Editing a minibinder against glutamyl-Q tRNA(Asp) synthetase

The target was bacterial glutamyl-Q tRNA(Asp) synthetase, a tRNA-modifying enzyme. Its sequence, possibly a single domain of the protein, was: MIGRFAPSPTGLLHLGNARTALLAWLHARAAGGQFLVRLEDLDAERCKAQYADAQLEDLEYLGLTWDGPVVRQSERLEHYRAALTQLEAKGRVYPCTCSRADIARAAAAPHPGEEGPRYPGTCRTPAGRVAGRPQTRRFLVQEGEWAFVDEVRGPTRQDVFTAVGDFVVARADGLPSYQLAVVVDDAAQGVTHVVRGDDLLDSTPRQLQLFEALALPAPAYAHVPLVLDEDGKRLAKRHGALTVAHFRERGVAAEKLLGVLAQWSGLGDGAPVRAQALVARFSWATVSRTPPRLALSALEALR

The starting design was a 72-residue minibinder: MEELKKFLAEEAKRRGLKSYEVRTQDEDTSEMQEDFLGYDENGELVFFLGEDGELDIYNEDLREEVKERFFN

Predicted starting complex, target first:
């Protein structure tokens, strides 16, 4: 078994990220497997070295040790270009000049909870493309229902064409999208099991189509609940979320924070605990499937 | 951004628009991006505000008011 945690260094890790990292780590270590770290740092504008450094420092602080070197996607560009060339040779990508606003204008209003808006296929034909504009590359999705059995969410299915449409696999500057880069790297690193937040559940059918189109082995998936605020809303990425660095920099013992993360996961009662001690408690049968709610009183107690 | 989003939310209520916070997979990272969209009663898009700062407004009065307030 080879698992991984693959953050984008666009900011500091919040406690929801940390909980997901803990579960990915526990899953790998409970199976006697390897745990890898990959920094998904392709977006030069939003990714900062200080965030990458802080994220690695946070994992060390939590005792979520990893095996081998940290992989950085910014150092792997030739691999993504090769994969894109392979898709082009198979006729599975086409250029697109649409913005997200263009798509929103052409599409029906999405319902709450859906990813949206759906790409309507405007650039599938050359007539839909606007000469002189920057061009992304979209993957020509295979129509029909794609299904998998998630270790946490169970049987899951989606017709990517009707739910999402053709999705971007390369940016106008030639860099890969997240969807292409994650597929190439999970395969190249031999990742067998992906544990991630369930906000990425619907990305899985897209990624499965890319694994198939590139003739790469797909991993097994487990999508874990997100951490919610006291009002039951997902934590804001930039607002109101507490970071691991906040506690680390204030000298809070990592075991206290791990006690909270374990409690949120159904693996403990909030008492301080080391990550290694949680390995024996971990199984998908014991992990809570209910989205935890952040309790300010529990966090205040960690001072 | 928060001031602009708050202003658009207030204008959507005043104008009877249906507004949505919509999750979209960020094309460059493993994160979900939240965009804020407003539609009129006919289902036509009136405004698009991306979490990344992309902004499109298709109503002239609203566009000019936003320009005056936030980009003057």
């Amino acid at each position: 078994m080879i698992g991984r945690f693959a953050p984008s260094p666009t900011g500091l890790l919040h406690l929801g990220n940390a909980r997901t990292a803990l579960l990915a780590w526990l899953h790998a270590r409970a199976a006697g497997g390897q745990f890898l770290v990959r920094l998904e740092d392709l977006d030069a504008e939003r990714c900062k070295a200080q965030y990458a450094d802080a994220q690695l420092e946070d994992l060390e602080y939590l005792g979520l040790t990893w095996d081998g070197p940290v992989v950085r996607q910014s150092e792997r560009l030739e691999h993504y270009r090769a994969a894109l060339t392979q898709l082009e040779a198979k006729g599975r990508v086409y250029p697109c000049t649409c913005s997200r606003a263009d798509i929103a204008r052409a599409a029906a209003a999405p319902h709450p909870g859906e990813e949206g808006p759906r790409y309507p296929g405007t650039c599938r034909t050359p007539a839909g493309r606007v000469a002189g504009r920057p061009q992304t590359r979209r993957f020509l999705v295979q129509e029909g229902e794609w299904a998998f059995v998630d270790e946490v969410r169970g049987p899951t299915r989606q017709d990517v064409f009707t739910a999402v449409g053709d999705f971007v696999v390369a940016r106008a500057d030639g860099l890969p999208s997240y969807q292409l880069a994650v597929v190439v790297d999970d395969a190249a690193q031999g990742v067998t099991h992906v544990v991630r937040g369930d906000d990425l559940l619907d990305s899985t059918p897209r990624q499965l189509q890319l694994f198939e189109a590139l003739a790469l082995p797909a991993p097994a998936y487990a999508h874990v609940p997100l951490v919610l605020d006291e009002d039951g809303k997902r934590l804001a990425k930039r607002h109101g979320a507490l970071t691991v660095a906040h506690f680390r920099e204030r000298g809070v013992a990592a075991e206290k924070l791990l006690g909270v993360l374990a409690q949120w996961s159904g693996l403990g009662d909030g008492a301080p605990v080391r990550a290694q001690a949680l390995v024996a408690r971990f199984s998908w049968a014991t992990v809570s499937r209910t989205p935890p709610r952040l309790a300010l009183s529990a966090l205040e107690a960690l001072r | 951004m928060e001031e602009l989003k708050k202003f658009l939310a207030e204008e959507a209520k005043r104008r009877g628009l249906k507004s949505y916070e919509v999750r979209t997979q960020d094309e460059d990272t493993s994160e979900m991006q939240e965009d804020f969209l407003g539609y009129d009663e006919n289902g036509e898009l009136v405004f698009f505000l991306g979490e990344d700062g992309e902004l499109d407004i298709y109503n002239e009065d609203l566009r000019e008011e936003v320009k005056e307030r936030f980009f003057n």

The site included a target helix in which R100 and R105 flanked the small A101 and A104, followed by a loop carrying A109, P110 and G116. The binder set its strands against these and extended a loop toward target D43, R46, R171 and Y178. All structures here were computed, and every effect on binding is a prediction drawn from them rather than a measurement. Each mutant was made from, and compared with, the best design so far, called the working design.

The first mutant was D28N+M32F. In the binder's loop, D28 formed salt bridges with target R46 and R171 but sat near the like charge of D43. On the second strand, M32 touched target E115 and D199. By the model, the mutant was more likely to bind, and it became the working design. N28 hydrogen-bonded to target D43 and R171, while F32 lay against target D199 and L200. Relief of repulsion, better hydrophobic packing or both may have helped.

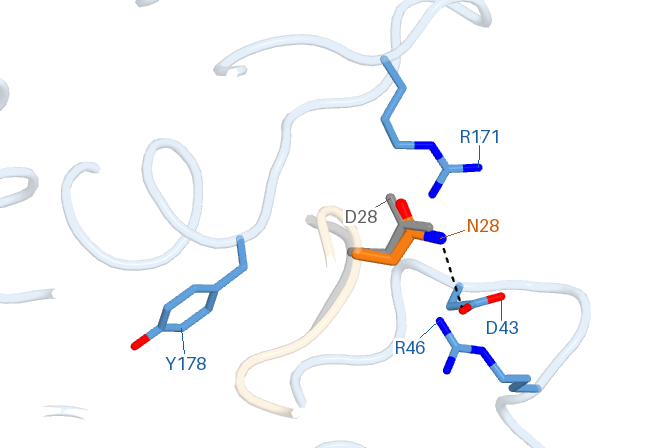
D28N near target D43, R46, R171 and Y178, with the old side chain gray, the new one orange and target residues blue. Throughout, dashed lines are the polar contacts of just the one model drawn; the text goes by what most predictions agree on, which may be fewer bonds.

S30L replaced a loop serine that rested on target Y178 and L200. Binding became less likely in the model, so serine stayed. Leucine touched the same pair, but binder Q25 lost its contacts with target E115, Y178 and S203. The bulkier side chain may have shifted the neighboring strand.

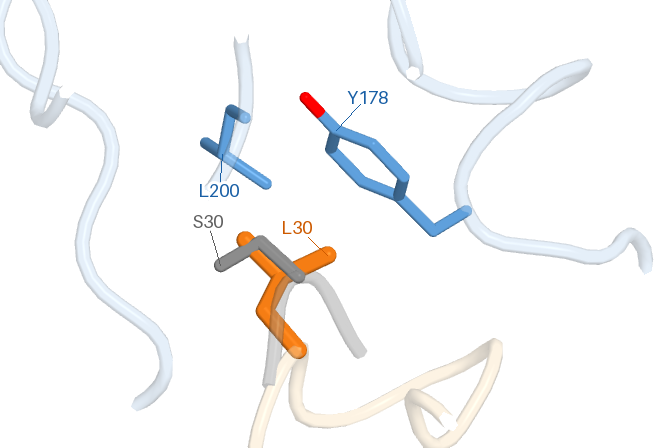
S30L beside target Y178 and L200.

In R23K+E27Q, both original residues made backbone hydrogen bonds: R23, on the first strand, to target G116, and E27, in the loop, to target Y178. They also touched target R234 and V168, respectively. The predicted chance of binding was about the same, and neither edit was kept. Both backbone bonds survived, which probably explains the tolerance, since such bonds need no particular side chain.

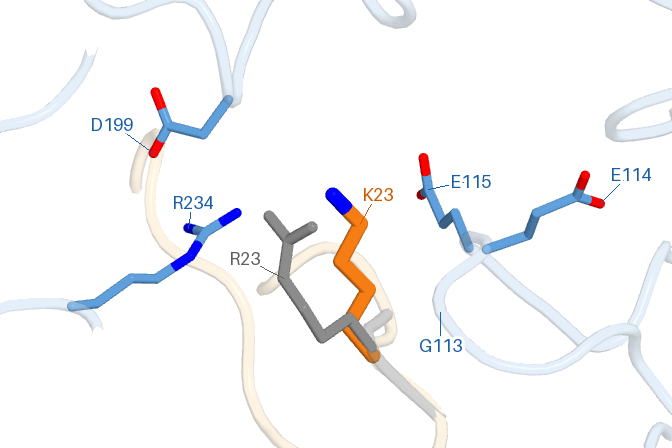
R23K with target G113, E114, E115, D199 and R234.

R23L+S30D removed the positive charge near target R234 and put an acid where serine met target Y178 and L200. The model found this mutant about as likely to bind, and the working design stood. L23 paired its backbone with target E114 and G116, and D30 kept the serine's partners. Again, backbone pairing seemed to matter more at position 23 than the side chain.

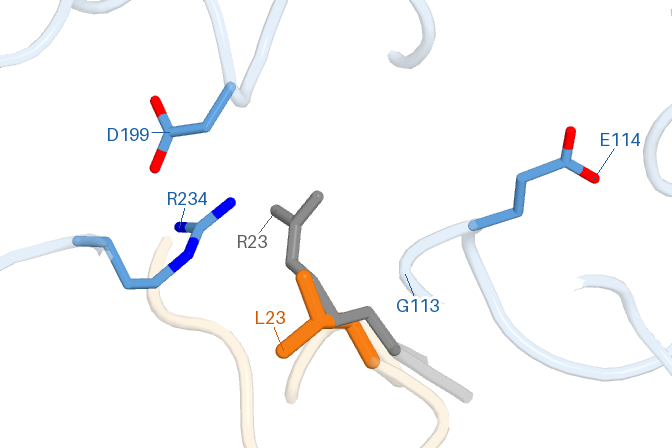
R23L with target G113, E114, D199 and R234.

Y58R changed a loop tyrosine lying against target R105. This mutant was predicted to be more likely to bind and was carried forward. R58 still lay against that arginine despite their like charges. Meanwhile, binder D56 gained a salt bridge to target R105, and binder E54 gained hydrogen bonds to target S99 and the A101 backbone. The benefit may have come through these neighbors.

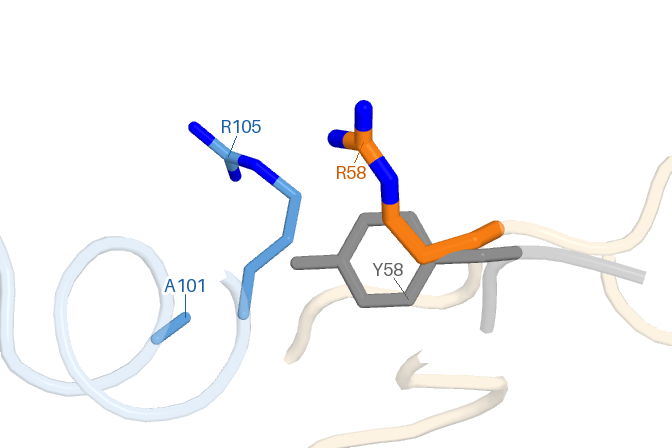
Y58R beside target A101 and R105.

Y20A+L45F shrank a first-strand tyrosine touching target A109 and P112 and enlarged a loop leucine touching target A104 and R105. The pair lowered the modelled likelihood of binding and was dropped. A20 reached only target P112, while F45 found no new partners. Lost tyrosine packing was a plausible cost, though the edits were not tested apart.

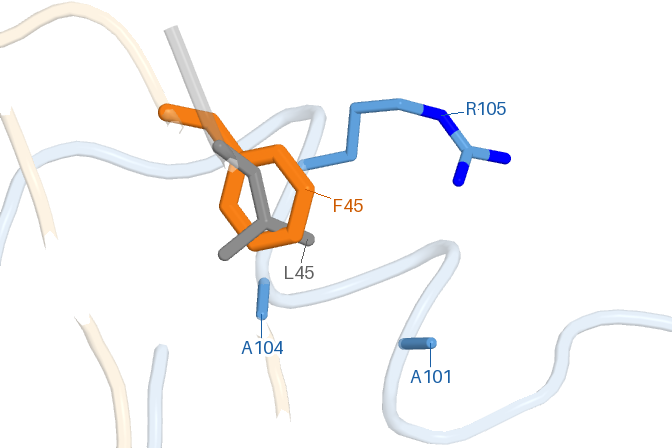
L45F beside target A101, A104 and R105.

F48H+E54I altered two residues facing the target helix. F48, on the third strand, covered target R100, A101 and A104; E54, on the fourth, formed a salt bridge with target R100 and hydrogen bonds with S99 and A101. By the model, binding was far less likely, and the mutant was discarded. It could not be placed reliably, so its contacts were unknown. Making a packing residue more polar and a charged one nonpolar may have mismatched both.

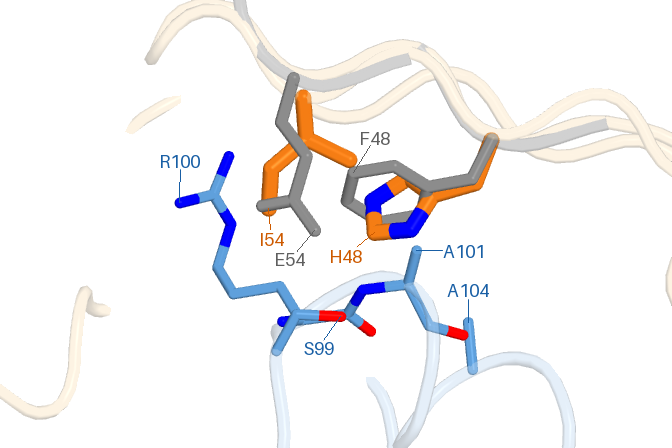
F48H+E54I laid onto the working design's pose, with target S99, R100, A101 and A104.

D52G removed a loop aspartate that formed a salt bridge with target R100. The model judged it less likely to bind, and aspartate was retained. Glycine made no lasting contact, and binder E54 also lost its bridge to that arginine. Besides supplying charge, D52 may have steadied the turn that positioned its fellow acid.

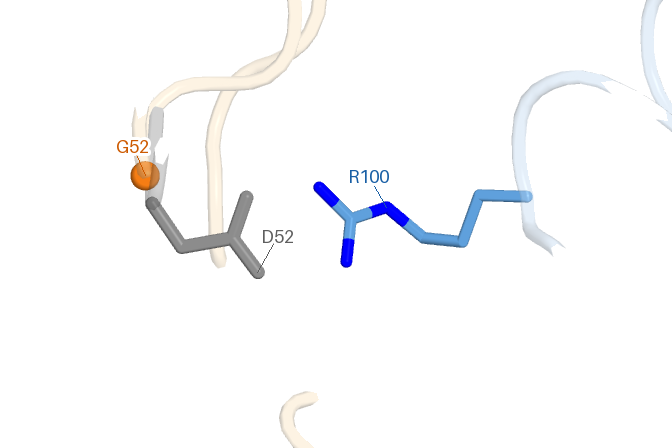
D52G beside target R100.

E54Y+R58Y replaced the glutamate bonded to target S99, R100 and A101 and restored tyrosine against target R105. Predicted binding became less likely, so both edits were set aside. Y54 merely rested on target R100 and A101, and although Y58 still touched target R105, binder D56 lost its salt bridge there. Aromatic packing apparently did not make up for the polar bonds.

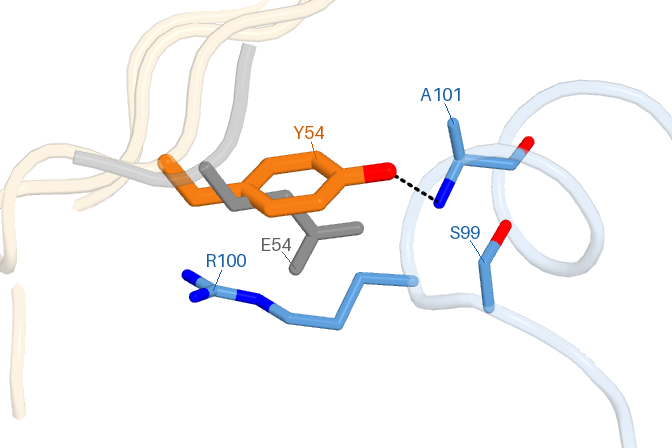
E54Y with target S99, R100 and A101.

Y39H+D52E changed a second-strand tyrosine, which touched target A109 and hydrogen-bonded to the A104 backbone, and lengthened the acid paired with target R100. This mutant was far less likely to bind in the model and was rejected. No dependable arrangement of the complex emerged. Histidine lacks tyrosine's reach and glutamate may have overshot its partner, but neither explanation could be checked.

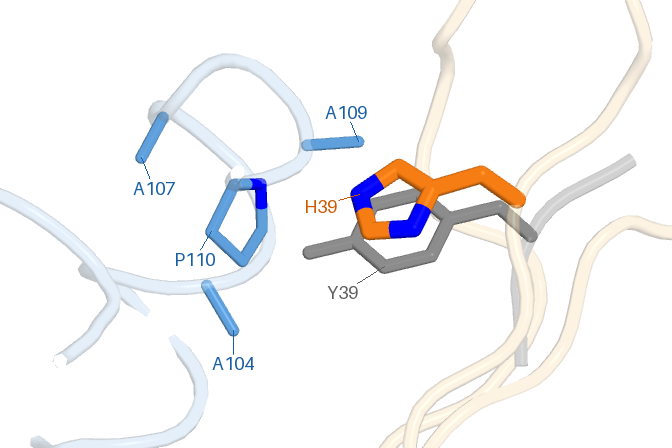
Y39H with target A104, A107, A109 and P110.

F48I exchanged only the ring covering target R100, A101 and A104. The computed chance of binding fell, and phenylalanine stayed. Isoleucine no longer reached target A104, and binder E54 lost its hydrogen bonds to target S99 and A101. Alanines leave a shallow hydrophobic surface on a helix, which a broad ring probably covered better.

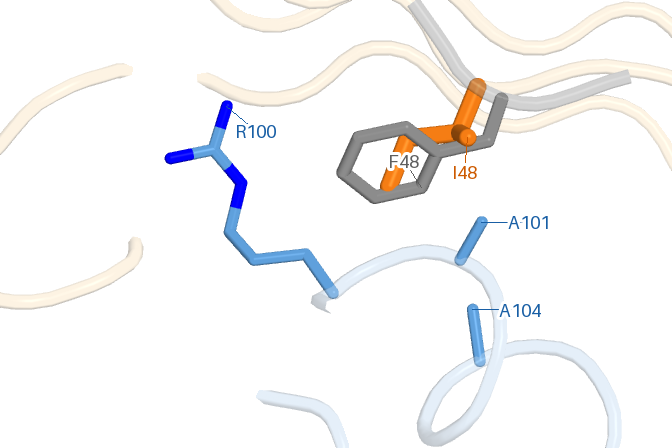
F48I against target R100, A101 and A104.

D26R reversed the charge of a loop aspartate that formed a salt bridge with target R46. The model rated the mutant more likely to bind, making it the working design. R26 lay against target R46, while binder E31 took over the salt bridge and touched target T10. Binder Q25 gained a hydrogen bond to target Q179, and binder N28 lost one to target R171. The loop may have settled better overall. The E31 bridge alone was an insufficient explanation, having also appeared with S30L and D52G.

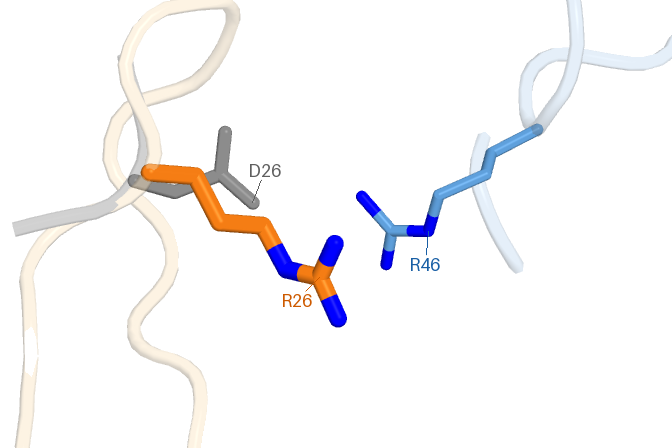
D26R beside target R46.

Y39W+L45D replaced the tyrosine that bonded to the target's A104 backbone and touched A109 and P110, along with the leucine on target A104 and R105. Binding was predicted to be far less likely, and neither edit survived. W39 kept the packing without the hydrogen bond, D45 touched only target R105, and binder F48 and E54 lost some helix contacts. The missing hydroxyl, or a charge beside a nonpolar patch, may have loosened this whole face.

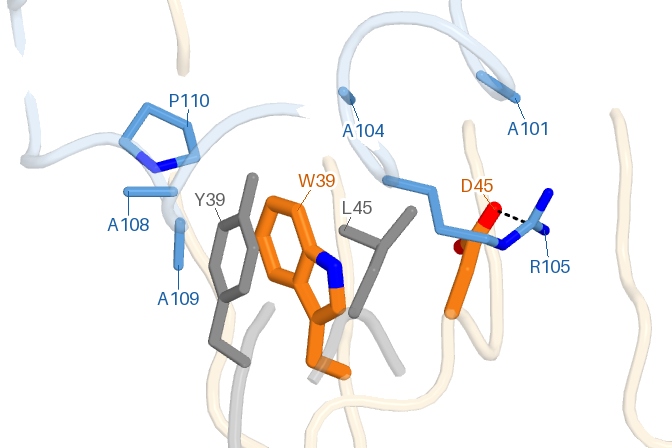
Y39W+L45D with target A101, A104, R105, A108, A109 and P110.

T24V changed a first-strand threonine that only grazed target R100 and G116. The modelled likelihood of binding was essentially unchanged, so threonine remained. Valine, similar in shape, made the same faint contacts, suggesting that the hydroxyl contributed little.

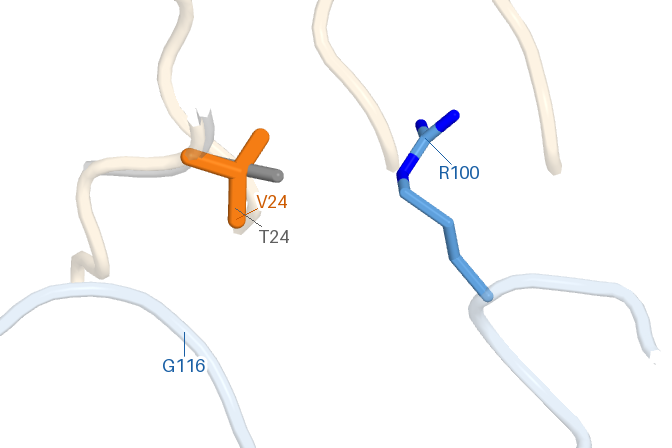
T24V near target R100 and G116.

Q25Y+Y39I replaced a first-strand glutamine that touched target Y178 and hydrogen-bonded to Q179 and S203, together with the tyrosine spanning target A104, A109 and P110. The model made this mutant far less likely to bind, and it was abandoned. Its position on the target was too uncertain to read contacts from. Both edits removed groups that had made hydrogen bonds, a possible cause, but their shares could not be separated.

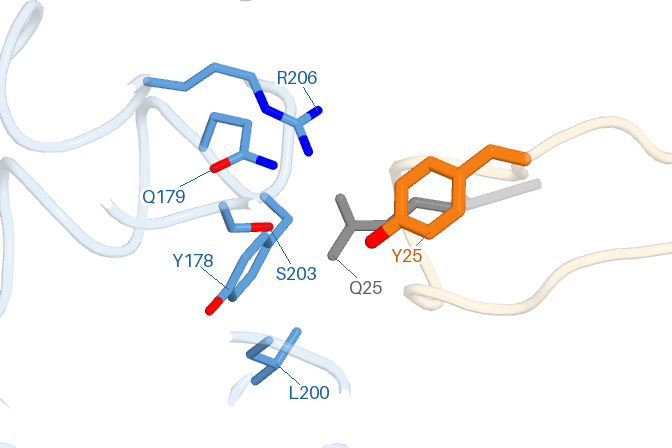
Q25Y with target Y178, Q179, L200, S203 and R206.

T24D put an acid in place of the threonine skimming target R100 and G116. It left the design less likely to bind, by the model, and was not kept. D24 hardly reached target R100 or E115. Despite some new contacts elsewhere, binder R23 lost its backbone bond to target G116, and binder Q25 its bond to target Q179. Aspartate suits strands less well than branched threonine or valine and may have disturbed this one.

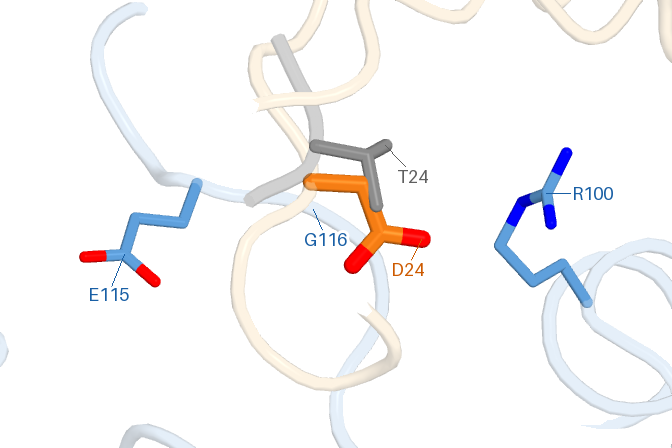
T24D near target R100, E115 and G116.

T29S+L37M changed a loop threonine resting on target S8 and a second-strand leucine just brushing target A104. The mutant came out more likely to bind in the model and was adopted. S29 made only glancing contacts, while M37 reached target P110. Flexible methionine may have filled out the packing around that proline, though neither edit was tried alone.

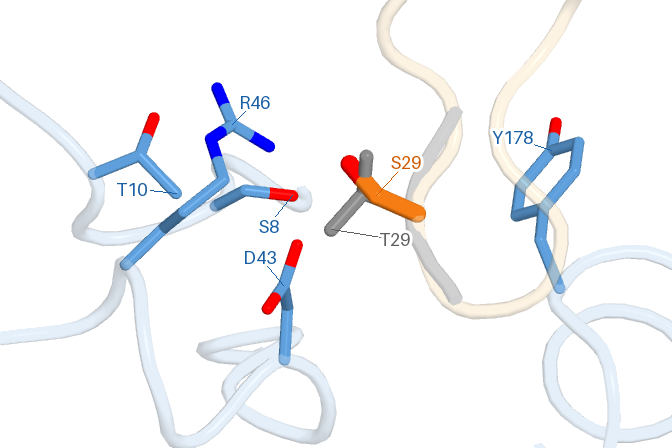
T29S with target S8, T10, D43, R46 and Y178.

The best design therefore carried D26R+D28N+T29S+M32F+L37M+Y58R. It was predicted to be far more likely to bind than the start, with a confidently modelled interface. Its sequence was: MEELKKFLAEEAKRRGLKSYEVRTQRENSSEFQEDFMGYDENGELVFFLGEDGELDIRNEDLREEVKERFFN

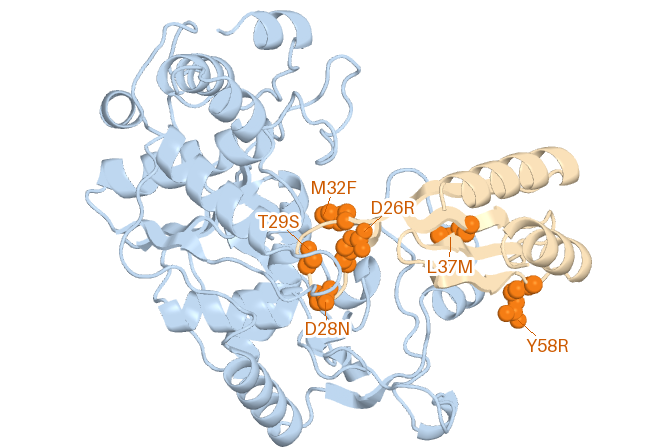
The final complex, with the target pale blue, the binder pale orange and side chains that differ from the start as orange spheres.

At the target helix, the predictions favored acids around R100, supplied by binder D35, D52 and E54, beside nonpolar cover for the alanines from binder F48 and L45. They preferred arginine to tyrosine at binder position 58. Binder Y20, V22, M37 and Y39 packed around target P110, with Y39 also bonding to the target backbone. Every mutant that replaced Y39 fared far worse, though each carried a second edit.

Elsewhere, the predictions favored backbone pairing at binder positions 23 and 27, a small branched residue at 24 and a hydrogen-bonding glutamine at 25. The preferred loop had arginine at 26, neutral asparagine at 28, small residues at 29 and 30 and an acid at 31, followed by phenylalanine against target L200. By the model, the things to avoid were stripping acids from around target R100, giving up the ring at binder position 48, and placing aspartate at 24 or leucine at 30. Nearby like charges were not in themselves a reason to reject an edit, since the neighboring residues could find new partners.